# Side-chain swaps in a nanobody against an AsnC/Lrp ligand-binding domain

The starting design is a 124-residue nanobody aimed at an AsnC/Lrp ligand-binding domain-containing transcription regulator from Nitrososphaerota.

Target sequence: MTHTAYVLISCVMGQEHAVLDKIKEIPQIKTALITFGEYDLVAKIQADSSQEMAHIISSQIRQIQKIRSTITLHVV

Starting nanobody: DVQLVESGGGLVHPGGSLRLSCAASGRTSSIESEGWFRQAPGKDREFVAAIIAEIGYPYYADSVQGRFTISRDNDKNSVYLQMNSLKPEDTAVYYCAAPSEDFTINSEDDFAYWGRGTQVTVSS

Predicted starting complex, target first:
């Protein structure tokens, strides 16, 4: 029923908070944190279907300016 | 309703090792991520390391990458920070922290629960 994924996000240097603010606007984001190291942000997504999950990632997250790359880790 | 208690701090020579522990109590089933911050005297608190419990993903500040290892024991609701190759610059009070489970549109803070801290001193 509930689909959960973590998206690891790499940002243009210095843009982490701007990207975080945009991420937080997405209703299905349950947790969003600035990290350090290889990736700059982690976002936890919960959605009602695989199709909704794919839409959030591709059409909302990846359309945010100043993201360099993402990797998605699906739970279960 | 989550309480975090740190232990394992102490005095160690440069190049030495320490293992910090953070025991969580209360509503620990709602803790999805835990981490470590540190604060040296007269400086701002800085991120050290964190782990996403659900997927076992650790992440580190650049200054400790390769020297520190964070891990979690799900059976004991405990998080550990193995600190190797310690330097005088690592001297600080180390705090265990967990994010708010209530992520809201008004929250700018990532971590809402904090322990009292444990002192780590790296000195000759």
């Amino acid at each position: 029923m509930t689909h959960t994924a973590y998206v690891l996000i790499s940002c243009v240097m210095g843009q982490e908070h701007a990207v975080l603010d945009k991420i937080k606007e997405i209703p299905q984001i349950k947790t969003a944190l600035i990290t350090f190291g290889e990736y700059d942000l982690v976002a936890k997504i919960q959605a009602d279907s695989s199709q909704e999950m794919a839409h959030i990632i591709s059409s909302q997250i990846r359309q945010i300016q100043k993201i360099r790359s993402t990797i998605t880790l699906h739970v279960v | 309703d989550v309480q975090l208690v740190e232990s394992g701090g102490g005095l160690v020579h440069p190049g030495g090792s320490l293992r910090l522990s953070c025991a969580a109590s209360g509503r620990t089933s709602s803790i999805e991520s835990e981490g470590w911050f540190r604060q040296a005297p007269g400086k701002d608190r800085e991120f050290v390391a964190a782990i996403i419990a659900e997927i076992g993903y650790p992440y580190y500040a650049d200054s400790v990458q390769g020297r520190f290892t964070i891990s979690r024991d799900n059976d004991k609701n405990s998080v550990y920070l193995q600190m190797n190759s310690l330097k005088p610059e690592d001297t600080a009070v180390y705090y265990c922290a967990a994010p708010s489970e209530d992520f809201t549109i008004n929250s700018e803070d990532d971590f809402a629960y904090w322990g009292r801290g444990t002192q780590v001193t790296v000195s000759s």

All structures and binding effects here are calculated, and none is measured. Numbering runs sequentially along each chain, without an antibody scheme.

The nanobody sits mainly on the target's strands. In CDR2, I52, E54 and I55 gather around target Y6, while Y57 and Y59 rest on target L8 and T35. E54 and CDR1's E32 form salt bridges with target K44, and framework F47 meets target F36. In CDR3, F103 lies against target T31 and A32, and the S107 backbone hydrogen-bonds to K24 on a target helix.

Each mutant is built from and compared with the baseline, the best design so far.

## I52L, I55V and P99V

These swaps leave predicted binding unchanged. L52 keeps the packing on target Y6 and V42, V55 adds target L73 and V75 in a shifted pose, and V99, like the proline, makes no lasting contact. The extra packing brings no net gain, and the baseline stays.

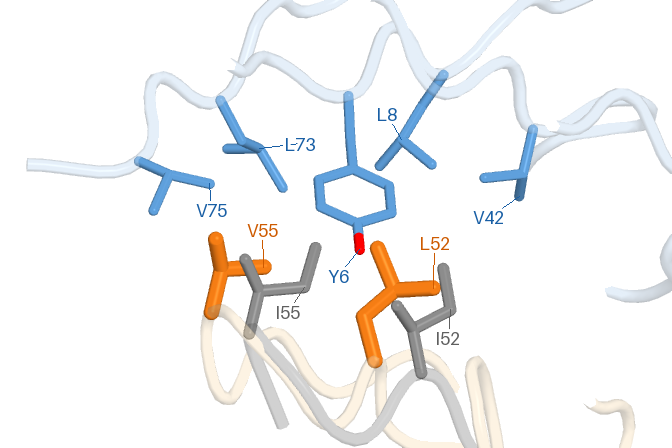
I52L and I55V near target Y6, V42, L73 and V75, with old side chains gray, new ones orange and target residues blue. These views use one predicted model apiece and draw its polar contacts as dashes; the discussion ignores those that don't recur across predictions.

## S33K

S33K is predicted to be harmless. This CDR1 serine has no stable contact, and the longer lysine only grazes target L33, a poor partner for a charge. The swap is not kept.

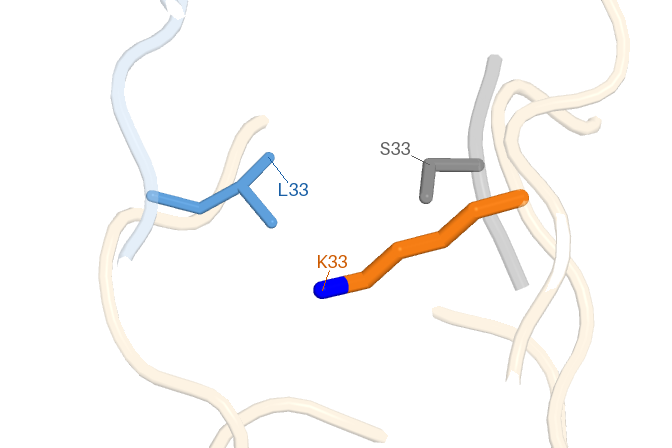
S33K beside target L33.

## F103G

The calculation is indifferent to F103G. The ring's packing on target T31 and A32 dwindles to a brush with K30 and T31. The pose shifts and nanobody I105 picks up target T31, perhaps compensating. The baseline stands.

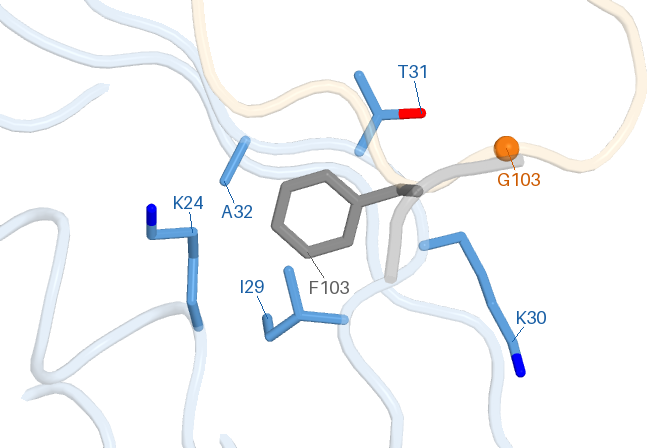
F103G near target K30, T31 and A32.

## D102S

With D102S, predicted binding is again unchanged. The CDR3 aspartate has no regular partner, whereas serine hydrogen-bonds to the target K30 backbone and packs on T31. Neighboring CDR3 residues gain contacts too, while E54 loses target V75. The swap is set aside.

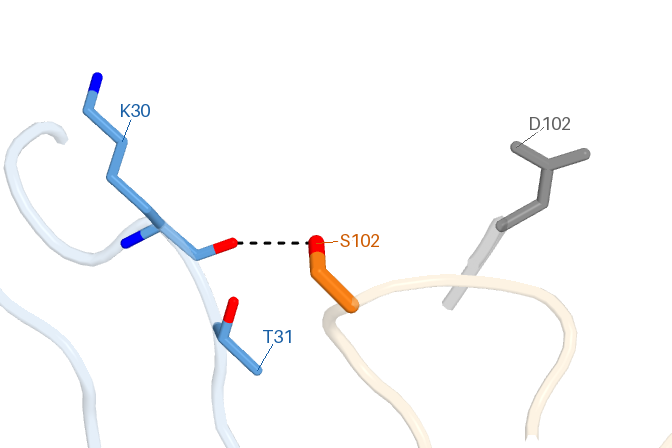
D102S near target K30 and T31, with the old binder laid onto the new pose.

## E54Y, I55D and S107G

This mutant is a poorer predicted binder, and no reliable pose emerges. It removes E54's salt bridge to target K44 and hydrogen bond to Y6, and puts a charge where I55 meets that ring. Either could hurt, as could glycine loosening CDR3.

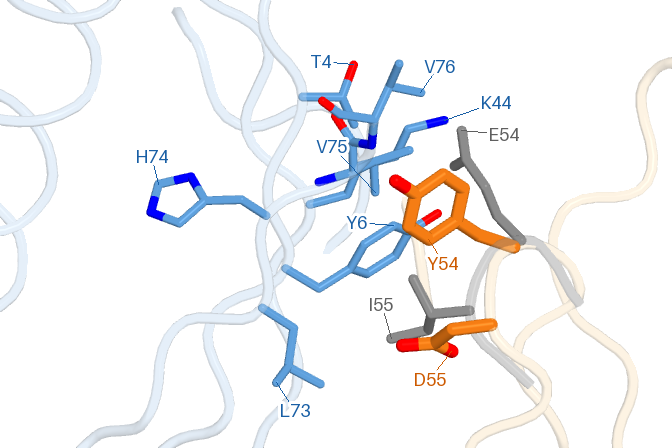
E54Y and I55D near target Y6, K44 and V75, laid onto the earlier pose.

## P99L

P99L is favored by the calculation and becomes the baseline. The CDR3 proline has no lasting contact, but leucine reaches target L33, a natural hydrophobic partner. As the pose shifts, E101 gains a salt bridge to target K44 and E32 a hydrogen bond to target Y6. The earlier valine made no steady contact, so reach probably matters.

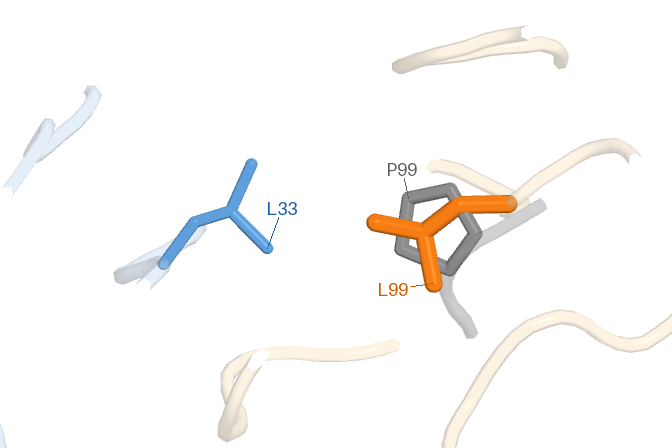
P99L beside target L33.

## T104D

Predicted binding is reduced by T104D. In this baseline, the CDR3 threonine packs on target K30 and T31. Aspartate, which favors water, holds no contact, and the pose moves. The lost packing plausibly explains the decline.

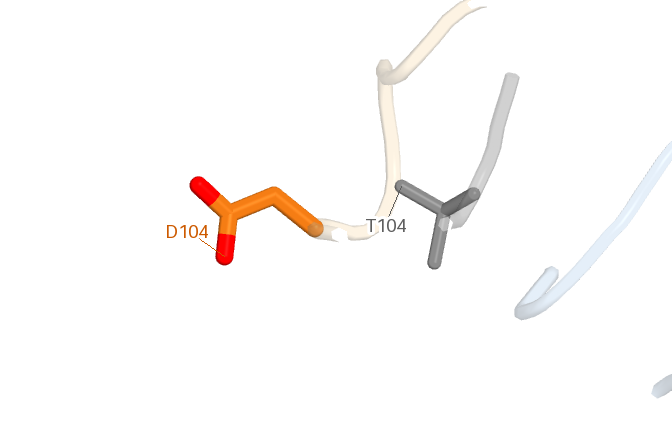
T104D, with the old binder laid onto the new pose and no target residue close enough to draw.

## E101G

E101G is predicted to be harmless, though it is not adopted. The salt bridge to target K44 gives way to a faint touch on T31. E32 loses its hydrogen bond to target Y6, while I105 gains target L20. This salt bridge appears dispensable.

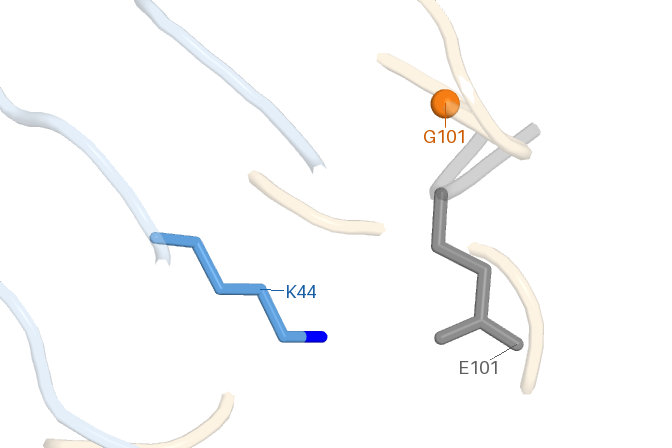
E101G near target K44.

## F103G, I105V and D110S

This mutant is a far better predicted binder, and all three swaps enter the baseline. F103 and I105 previously only skim target T31 and A32. In the new pose, G103 forms backbone-to-backbone hydrogen bonds with target A32 and I34. V105 also bonds to the I34 backbone and packs on target L33, T35 and F36. Position 110 makes no steady contact either way.

CDR3 thus pairs with a target strand, much as in a β-sheet, probably helped by the smaller side chains. F103G alone was neutral in the starting design, so no single swap can take the credit.

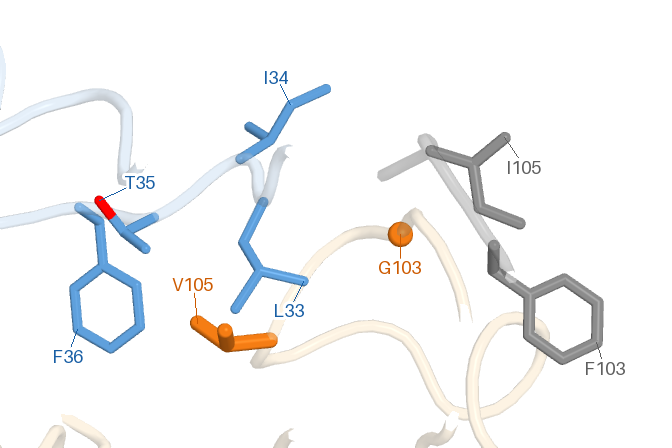
F103G and I105V along target L33, I34, T35 and F36, with the old binder laid onto the new pose.

## Y57R

Y57R is predicted to be helpful and is carried forward. Both tyrosine and arginine pack on target L8, and I52 loses target Y6, so the contacts do not explain the gain. Attraction to nearby target E38 is conceivable, but no salt bridge is seen.

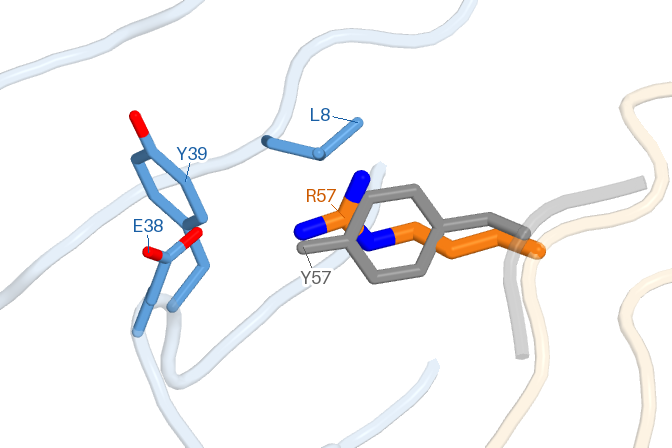
Y57R near target L8, E38 and Y39.

## R57E, Y59I and G103P

By the model, this mutant is much less likely to bind, and it finds no dependable pose. Proline lacks the backbone NH that glycine can offer the target's A32–I34 strand. The charge reversal beside target L8 and the loss of Y59's ring from target T35 and F36 may also contribute.

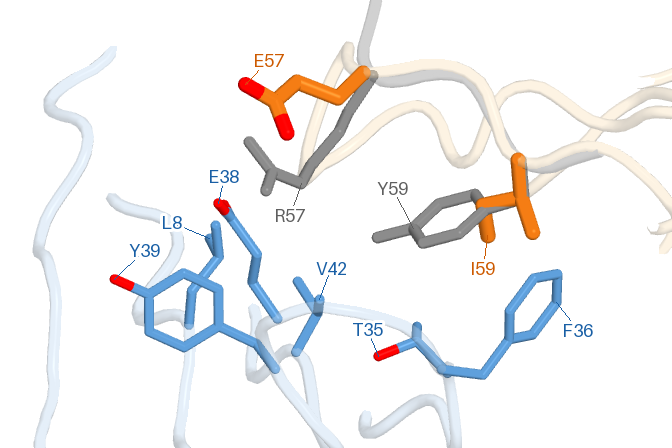
R57E and Y59I near target L8, T35 and F36, laid onto the earlier pose.

## I52T

The calculation strongly disfavors I52T. Isoleucine packs on target L33 and V42, whereas the smaller, polar threonine hardly reaches L33. The pose shifts, E54 loses its salt bridge to target K44, and E32 its hydrogen bond to target T31. Hydrophobic bulk here seems to steady the surrounding interface.

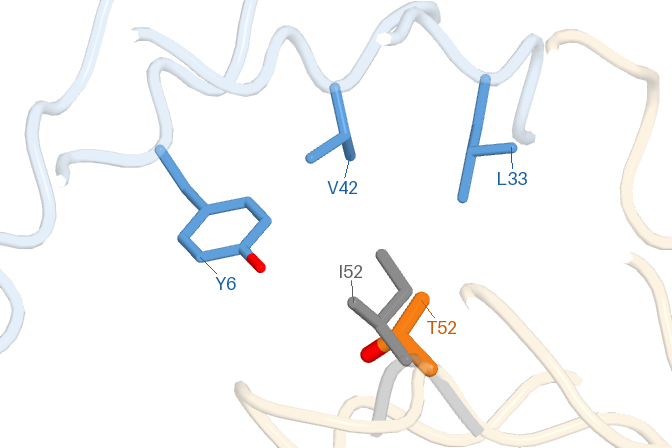
I52T among target Y6, L33 and V42.

## R57I, Y59F and D102S

Together, these swaps are predicted to be harmful. I57 and F59 keep their predecessors' packing. D102, however, now has a salt bridge to target K24, which serine loses while retaining the hydrogen bond to the target A32 backbone. I52 and V105 also lose target L33. D102S was harmless when that bridge was absent, so context may matter, though the other swaps could be responsible.

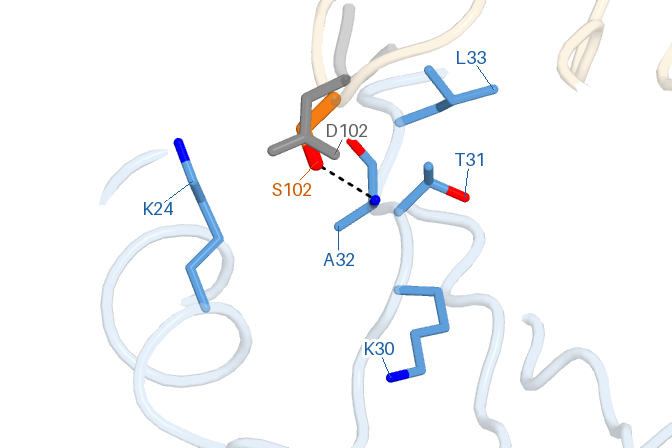
D102S near target K24 and A32.

## G103R

Predicted binding falls sharply with G103R, which yields no trustworthy pose. Glycine bonds to the backbone of target A32 and I34, and that close approach probably leaves no room for arginine. The starting design accommodated phenylalanine here, but without this pairing.

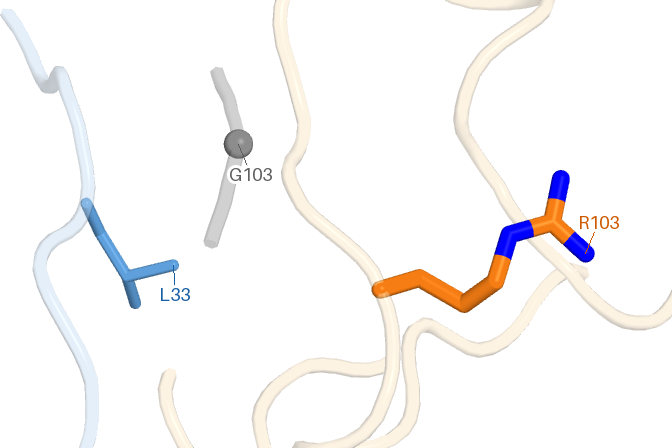
G103R beside target L33, laid onto the earlier pose.

## E54Y, I55L and D102Q

This combination is a much poorer predicted binder. Y54 only brushes target Y6 and V75, losing the hydrogen bond and the K44 salt bridge, while L55 keeps target Y6 and adds L73. Q102 trades the salt bridge with target K24 for a hydrogen bond, and both it and G103 lose their bonds to target A32. The weakened polar network is the likely cause.

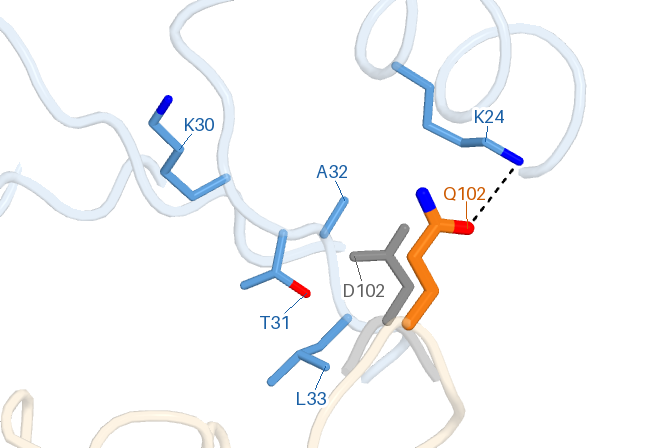
D102Q near target K24 and A32.

## R57Y, E101G and N106I

These swaps are strongly disfavored by the calculation. Y57 still packs on target L8, and G101 sheds only slight contacts. Position 106 leaves target F36 for a backbone bond with A32, while D102 loses target K24 and A32. CDR3 seems to slip along the strand, though the reversal of Y57R may also count.

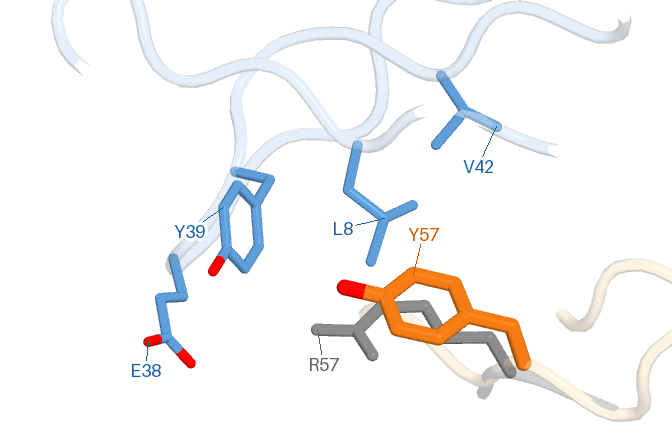
R57Y near target L8, E38 and Y39.

## E101R

E101R is predicted to be very harmful. Glutamate lightly touches target T31 and L33, and arginine just as lightly touches K30 and T31, so contacts offer little explanation. Since glycine was tolerated earlier, repulsion from target K30 or K44 is a possibility.

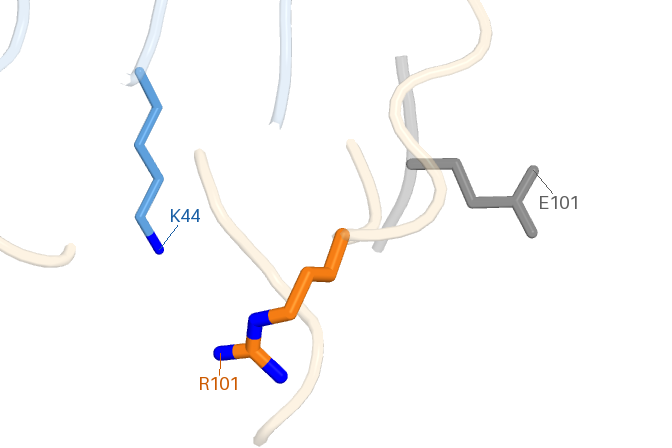
E101R near target K44.

## E32T, E54W and D102V

By the model, this mutant is far less likely to bind. T32 still packs on target T31, W54 spreads over target Y6 and V42 to K44, and V102 meets target L20 and K24. However, the salt bridges to both target lysines disappear, and the added packing apparently cannot replace them.

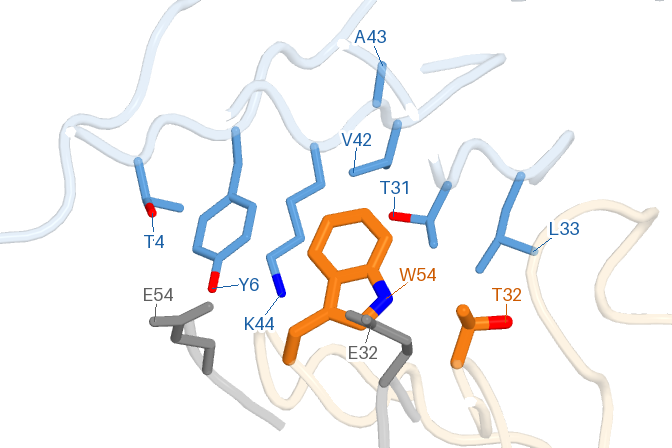
E32T and E54W near target Y6, T31, V42 and K44.

## The resulting design

The best design carries Y57R, P99L, F103G, I105V and D110S. It is a far better predicted binder than the start, and its interface is modelled with confidence.

Final nanobody: DVQLVESGGGLVHPGGSLRLSCAASGRTSSIESEGWFRQAPGKDREFVAAIIAEIGRPYYADSVQGRFTISRDNDKNSVYLQMNSLKPEDTAVYYCAALSEDGTVNSEDSFAYWGRGTQVTVSS

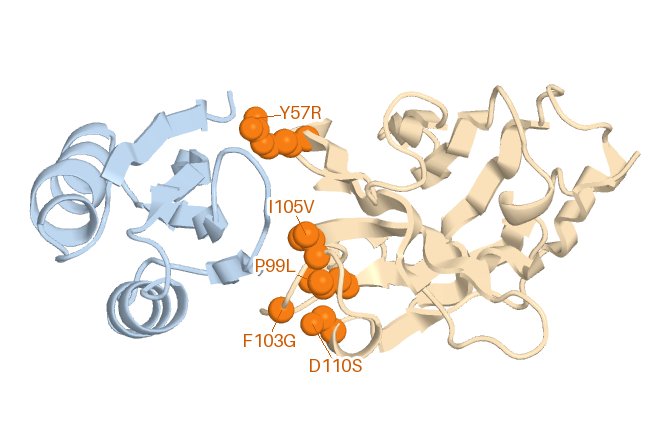
The final complex, with the target pale blue, the nanobody pale orange and changed side chains as orange spheres.

## What this target wants from a binder

The predictions favor a CDR3 that pairs its backbone with target A32 and I34, using glycine at 103 and valine at 105. Around it, they favor hydrophobic side chains: L99 and I52 on target L33, with I52 also reaching V42. Nanobody F47, Y59, V105 and N106 surround target F36, and I55 rests on target Y6. Arginine is preferred to tyrosine at 57, for uncertain reasons.

Acidic side chains suit the target's lysines, with E32 and E54 facing K44 and D102 facing K24, although the evidence comes from combined swaps.

The calculations argue against bulk or proline at 103 once the backbone is paired, a small polar residue at 52, arginine at 101 and, in the earlier pose, aspartate at 104. They also discourage trading the acidic anchors for extra packing.